# Fitting a nanobody to a helical patch on a hemerythrin protein

An exposed aspartate among small hydrophobic residues poses an awkward problem for a binder. The nonpolar surface is favorable to cover, but the carboxylate is costly to pull out of water unless it gets new polar partners. The hemerythrin HHE cation-binding protein from Actinomycetes presents this mixture on a largely helical surface.

Target sequence: MCEYCGCQAITAIDDLTREHDLVVNLIGEVHGAHAATDNARMAALACRITAVLEPHTQVEEHGLFPALAADFPDHVTALLADHRHIEAVLGEAAHGTPTDPTWPGRLIATLELLREHILKEQDGVFPAALANLNPDDWDAVDTIRTRVGTLLPAPGR

Starting nanobody (VHH): QVQLVESGGGLVQAGGSLRLSCAASGLTVRGHVFAWFRRAPGKEREFVAAIIWISDSTYYADSVKGRFTISRDHAKNTVSLQMNSLRPEDTAVYYCAAVRGKLGADTSDESDYDYWGQGTRVTVSA

Predicted structure:
């Protein structure tokens, strides 16, 4: 049994990073669909991004961010605001292809913000968590992950 | 407790290459930001390059972009600076620095770094 902070922390950060990689790849596909003026494919891809992000943001918002909030309250607040904005624009595709002619451009702009947000997490949040969270904090993160799951493919050997 | 030990400095002709290493001990490398700074004779210390260990994200001063590469080695707990196309103005003492990861830090601001090595001298002759 691995109860050491380093082992749980590495697994948690690795899972979050791999989910980011999946999302970045999907963002690339949205750009391709946008170049082809394929709004239906843009909407389908937005739903796929939402599906990856749903468990991901639960781990962040209920596990990782609360543990960082005391030391970095303004940054955590800004990260949460990013989550709400990104979810709102992605969620416009939940019931089919949006007919608002501004939506394709708004989705592209929002996905650029999502890429910037991912970078803030990977370069700031993850190192801060690795340096500052204690074993009880990582246990809480793991508990959330166990509950919400992930869309990451099972690891190969 | 925390030690950063630079190596690899020396004399090299303009156009040449040199690789600096920084061995880190007494800290958990994955939770830290590492950087190289340099001090040329008669000048203030200036930012050269930084790396976020866990993400492998890299940052460079404009004066070294395309010529210098910062990297890290998980097995050896080292940060390296590969310096190519060296110029006489690259002559300086080069310092390795580190700081615990934190939100809002400026990787190029020397006042954000808590741990420093003793420096290694690089001399680039014309």
């Amino acid at each position: 049994m691995c109860e050491y902070c380093g082992c749980q922390a590495i697994t948690a950060i690795d899972d979050l990073t791999r989910e980011h990689d999946l999302v970045v790849n999907l963002i690339g596909e949205v750009h391709g669909a946008h170049a082809a003026t394929d709004n239906a494919r843009m909407a389908a891809l937005a739903c796929r991004i939402t599906a990856v992000l749903e468990p991901h943001t639960q781990v962040e918002e209920h596990g990782l961010f609360p543990a960082l909030a005391a030391d970095f309250p303004d940054h955590v607040t800004a990260l949460l605001a990013d989550h709400r904005h990104i979810e709102a624009v992605l969620g416009e595709a939940a019931h089919g292809t949006p007919t608002d002619p501004t939506w394709p451009g708004r989705l592209i702009a929002t996905l650029e913000l999502l890429r910037e947000h991912i970078l803030k997490e990977q370069d700031g949040v993850f190192p801060a968590a690795l340096a500052n969270l204690n074993p009880d904090d990582w246990d809480a993160v793991d508990t959330i992950r166990t509950r919400v799951g992930t869309l990451l493919p099972a690891p190969g050997r | 407790q925390v030690q950063l030990v630079e190596s690899g400095g020396g004399l090299v002709q303009a156009g040449g290459s040199l690789r600096l290493s920084c061995a880190a001990s007494g800290l958990t490398v994955r939770g830290h930001v590492f950087a190289w700074f340099r001090r040329a004779p008669g000048k203030e210390r200036e930012f050269v390059a930084a790396i976020i260990w866990i993400s492998d994200s890299t940052y460079y001063a404009d004066s070294v972009k395309g010529r210098f590469t910062i990297s890290r080695d998980h097995a050896k707990n080292t940060v390296s600076l590969q310096m190519n196309s060296l110029r006489p103005e690259d002559t300086a003492v080069y310092y390795c620095a580190a700081v615990r990861g934190k939100l809002g830090a400026d990787t190029s601001d020397e006042s954000d770094y808590d741990y420093w090595g003793q420096g290694t001298r690089v001399t680039v002759s014309a």

The structures and outcomes here are all predictions, with no affinity measurements behind them. Residues are numbered sequentially along each chain, rather than by an antibody scheme.

In the starting model, the nanobody's CDR2 loop gathered around target D123 and P127. CDR3 stretched from target F72 and H75 to A131 and N132, while R30 in CDR1 rested against target I10. Each variant made one substitution in the parent sequence, meaning the best design up to that point.

## CDR2 around target D123

S55L, in CDR2, scored far below the starting sequence. The serine had lain against target Q122 and hydrogen-bonded to D123, whereas the leucine variant could not be placed reliably on the target. Leucine is bulkier and has no hydroxyl, so crowding, the lost bond or both may have been responsible.

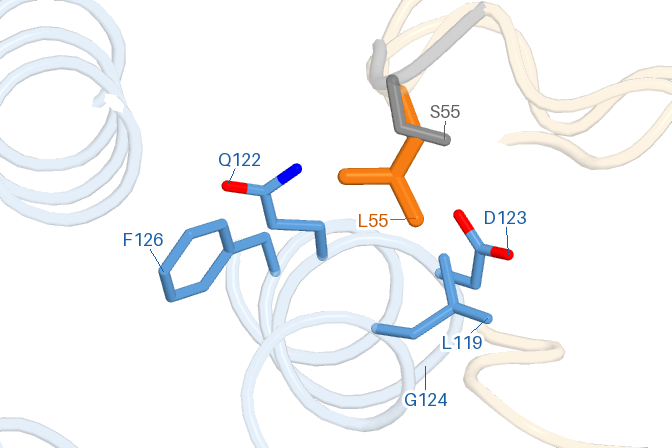
S55L laid onto the parent's pose, with the old side chain gray, the new one orange and target residues, including Q122 and D123, blue. Throughout, dashed lines are the polar contacts of just the one model drawn; some don't hold up in repeat predictions, and the text doesn't count them.

I52V, also in CDR2, came out ahead in the prediction and became the parent sequence. Isoleucine had touched target D123 and P127, and valine, one carbon smaller, kept only D123. That lost contact does not readily explain the gain.

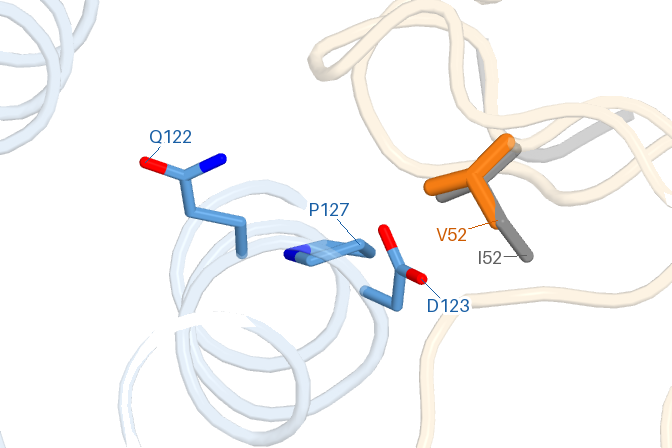
I52V beside target Q122, D123 and P127.

## CDR3 from target N132 to F72

R100D, in CDR3, fell far behind the new parent. Arginine had leaned on target A131 and formed hydrogen bonds with its backbone and with N132. With aspartate, no dependable binding arrangement emerged. Its short, negative side chain probably could not replace a long hydrogen-bond donor.

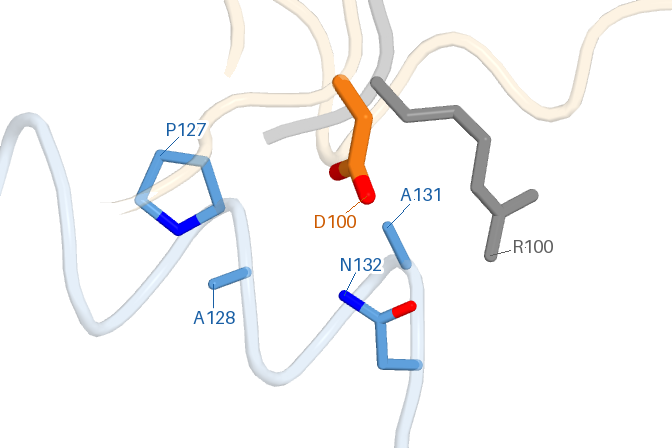
R100D laid onto the parent's pose, near target P127, A128, A131 and N132.

K102L, two residues along, scored far below the parent. Lysine had rested against target F72, in a loop, and the substitution left the modelled complex uncertain. Leucine might seem a natural partner for an aromatic ring, but lysine's reach, flexibility or charge may have mattered more than added hydrophobicity.

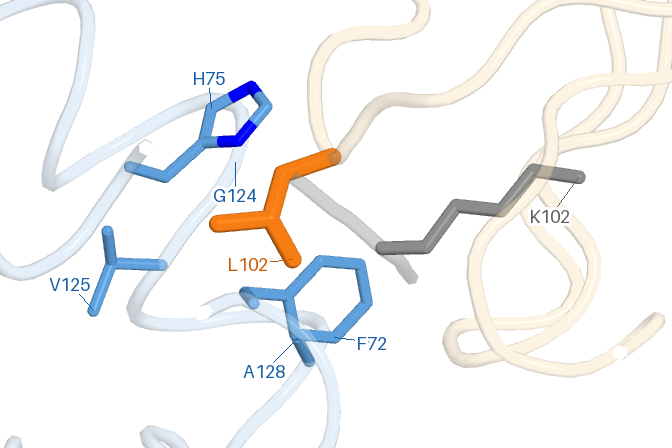
K102L with target F72, H75, G124, V125 and A128.

R100L came out far behind as well. Arginine's contacts with target A131 and N132 gave way to an unreliable placement of the nanobody. Because leucine is neutral, aspartate's negative charge was unlikely to be the whole problem at this position.

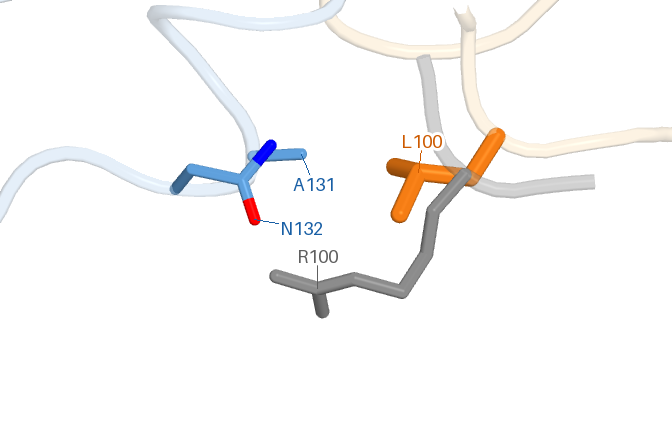
R100L beside target A131 and N132.

R100I scored far below the parent, again without a convincing complex. Isoleucine branches closer to the backbone than leucine, but its side chain is equally unable to supply the hydrogen bonds that arginine made to target A131 and N132.

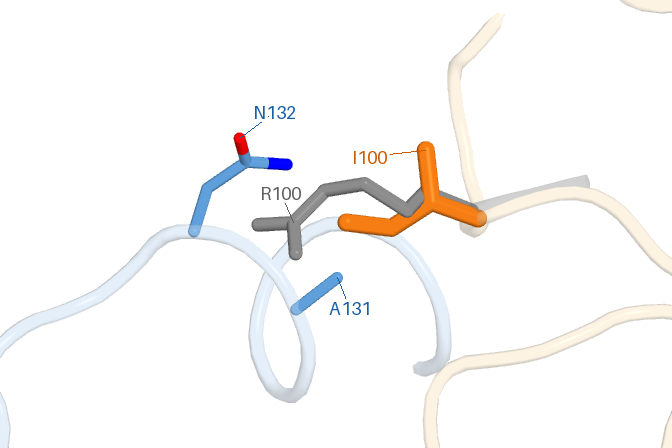
R100I beside target A131 and N132.

R100Y also finished far behind in the prediction, with no trustworthy fit against target A131 and N132. Tyrosine is large and can donate a hydrogen bond, so those properties alone seemed insufficient. Together, the replacements suggested a need for arginine's flexible reach and positively charged guanidinium group, and R100 stayed.

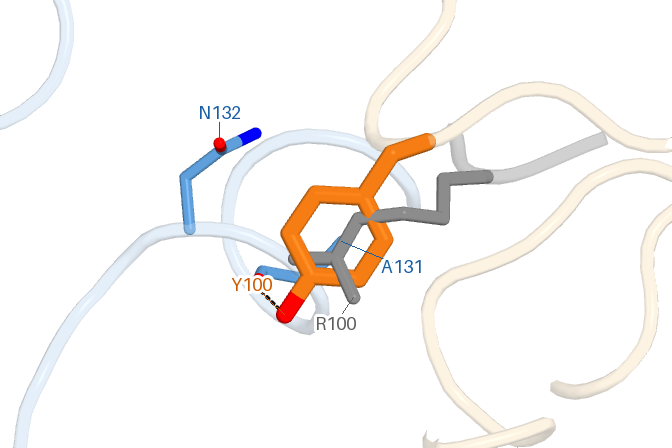
R100Y beside target A131 and N132.

## CDR3 away from the contact surface

D112E, further along CDR3, scored above the parent and was carried forward. Neither aspartate nor the longer glutamate made lasting contact with the target. Elsewhere, binder V52 gained a contact with target P127, and binder I54 with target I13. A small shift in how the nanobody sat is possible, but the contacts offer no direct explanation.

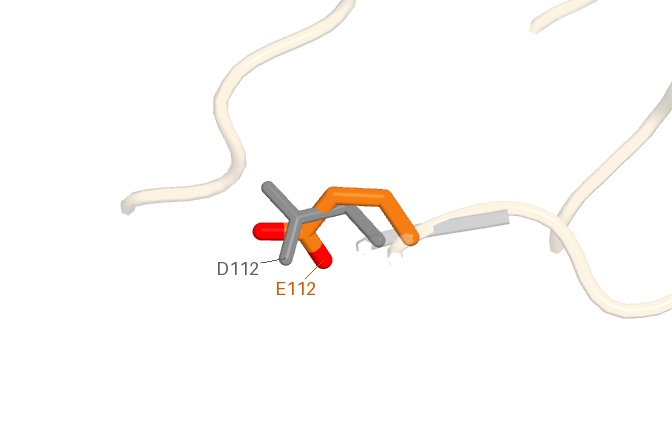
D112E, with no target residue close enough to be drawn.

## The CDR2 side chains facing D123

S57H came out ahead in the prediction and joined V52 and E112 in the parent sequence. Serine had hydrogen-bonded to target D123. Histidine preserved that bond and also packed against the aspartate, so its ring plausibly covered more surface while still satisfying the carboxylate. The recently gained contacts of binder V52 with target P127 and binder I54 with target I13 disappeared, suggesting that neither was essential.

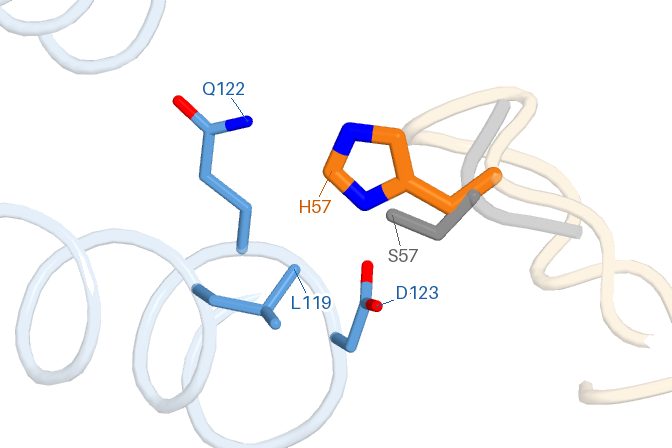
S57H with target L119, Q122 and D123.

V52I, which restored the original residue, scored about level with the parent, so valine stayed. Both side chains now touched only target D123. Valine's earlier advantage apparently depended on the surrounding sequence, which had since acquired E112 and H57.

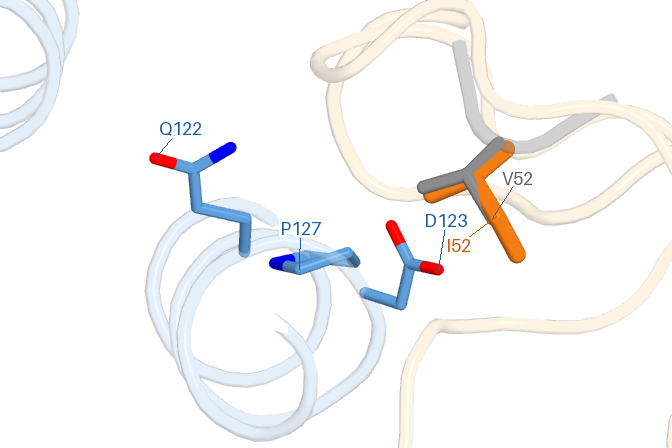
V52I beside target Q122, D123 and P127.

## CDR1 and CDR2 over target P127 and L130

G31H, in CDR1, scored far below the parent. Glycine had only grazed target P127, L130 and A131. Histidine pressed against L130 and A131 and hydrogen-bonded to the L130 backbone, so the added contacts alone do not explain the drop. Glycine may have allowed a close approach or a loop shape that a larger residue disturbed.

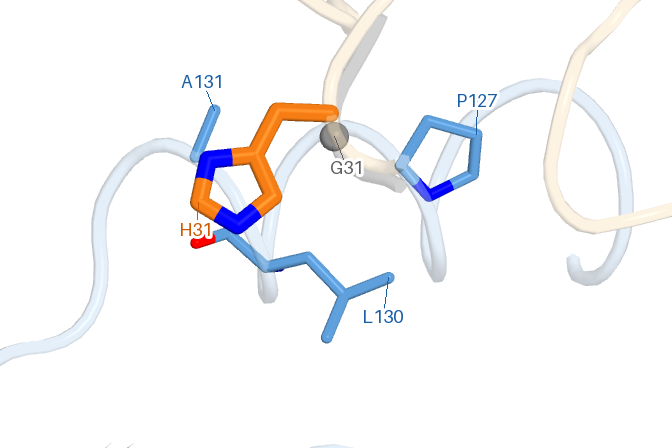
G31H with target P127, L130 and A131.

I54P, in CDR2, came out far behind. Isoleucine had covered target P127 and L130, a good nonpolar match, while the proline variant had no well-defined position on the target. Proline reaches less far and restricts the backbone, so it may have both removed packing and distorted the loop.

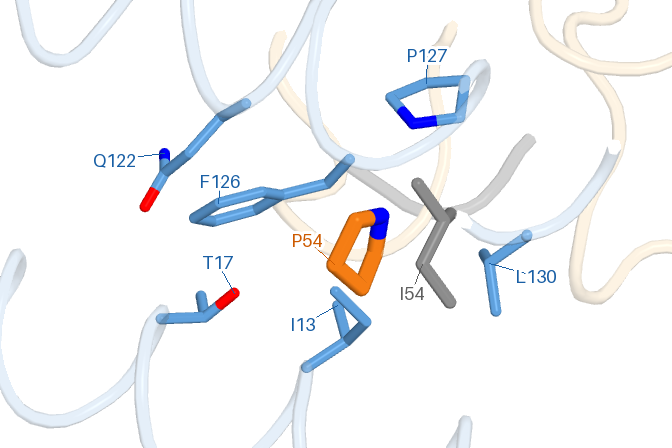
I54P among target residues including I13, F126, P127 and L130.

## Beside target D123 and H75

Y59F, in CDR2, came out roughly even with the parent, which kept its tyrosine. Removing the hydroxyl eliminated a hydrogen bond to target D123 and left the ring just brushing that residue. This bond appeared dispensable, perhaps because binder S55 and H57 were still available to partner the carboxylate.

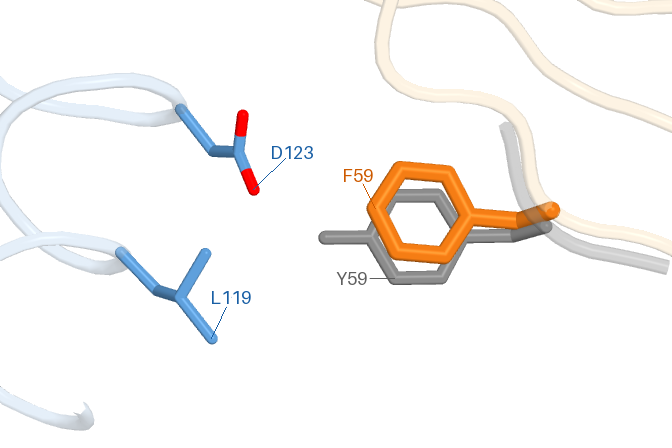
Y59F near target L119 and D123.

G104D, in CDR3, scored below the parent. Glycine had made only glancing contact with target H75, and aspartate sat more fully against it. The cost of partly burying a charge, or of losing glycine's flexibility, may have outweighed the extra contact.

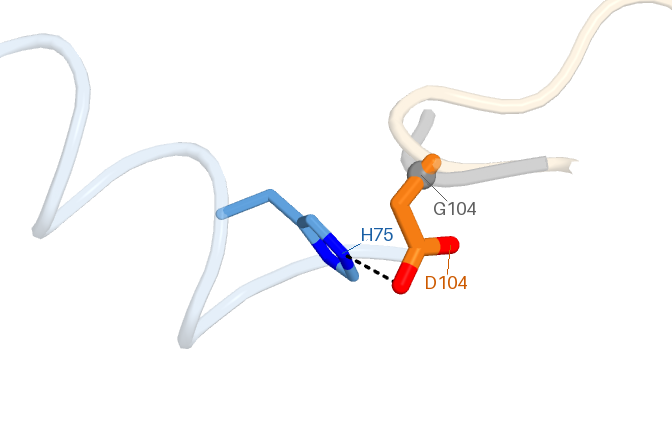
G104D beside target H75.

## CDR1 against the helix

G31L fell far behind in the prediction. Where glycine had skimmed target P127, L130 and A131, leucine yielded no credible bound arrangement. Both a polar ring and a hydrophobic chain had now fared poorly here, pointing to limited room or backbone geometry as the likely constraint.

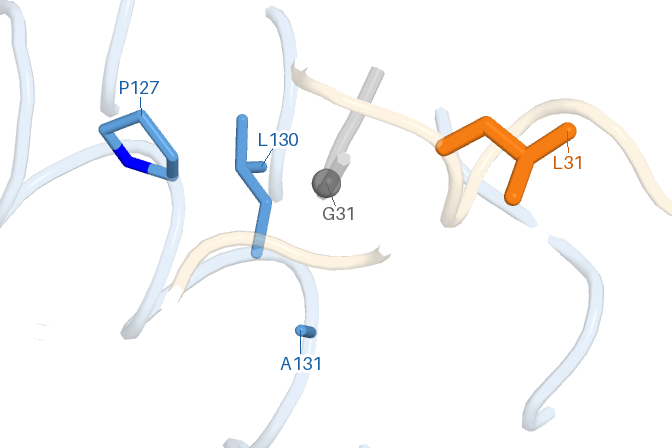
G31L with target P127, L130 and A131.

## The interface as a whole

The best design carried I52V, S57H and D112E. It scored far above the starting nanobody, and its interface was predicted with confidence.

Final sequence: QVQLVESGGGLVQAGGSLRLSCAASGLTVRGHVFAWFRRAPGKEREFVAAIVWISDHTYYADSVKGRFTISRDHAKNTVSLQMNSLRPEDTAVYYCAAVRGKLGADTSDESEYDYWGQGTRVTVSA

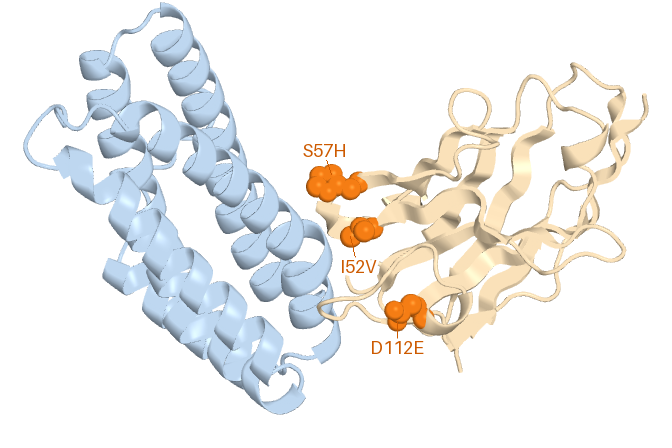
The final complex, with the target pale blue, the binder pale orange and side chains that differ from the start shown as orange spheres.

Around target D123, the predictions favored a small hydrogen-bonding residue at binder position 55 and a histidine at 57 that could both bond and pack. Position 59 accepted tyrosine or phenylalanine. At 52, valine matched or beat isoleucine, depending on the background. Glutamate was preferred to aspartate at 112, for reasons that remained unclear.

Further along the helix, the models favored hydrophobic I54 over target P127 and L130, and the long, positive R100 at target A131 and N132. Against target F72, they preferred lysine to leucine at 102. Binder L103 bridged target F72, H75, G124 and V125, and binder R30 met target I10, though neither position was varied.

For predicted binding, the changes to avoid were leucine at 55 or 102, proline at 54, acidic, aliphatic or aromatic replacements for R100, and larger residues in place of G31 or, judging from aspartate alone, G104. At those two glycines, variants that touched more of the target still came out behind.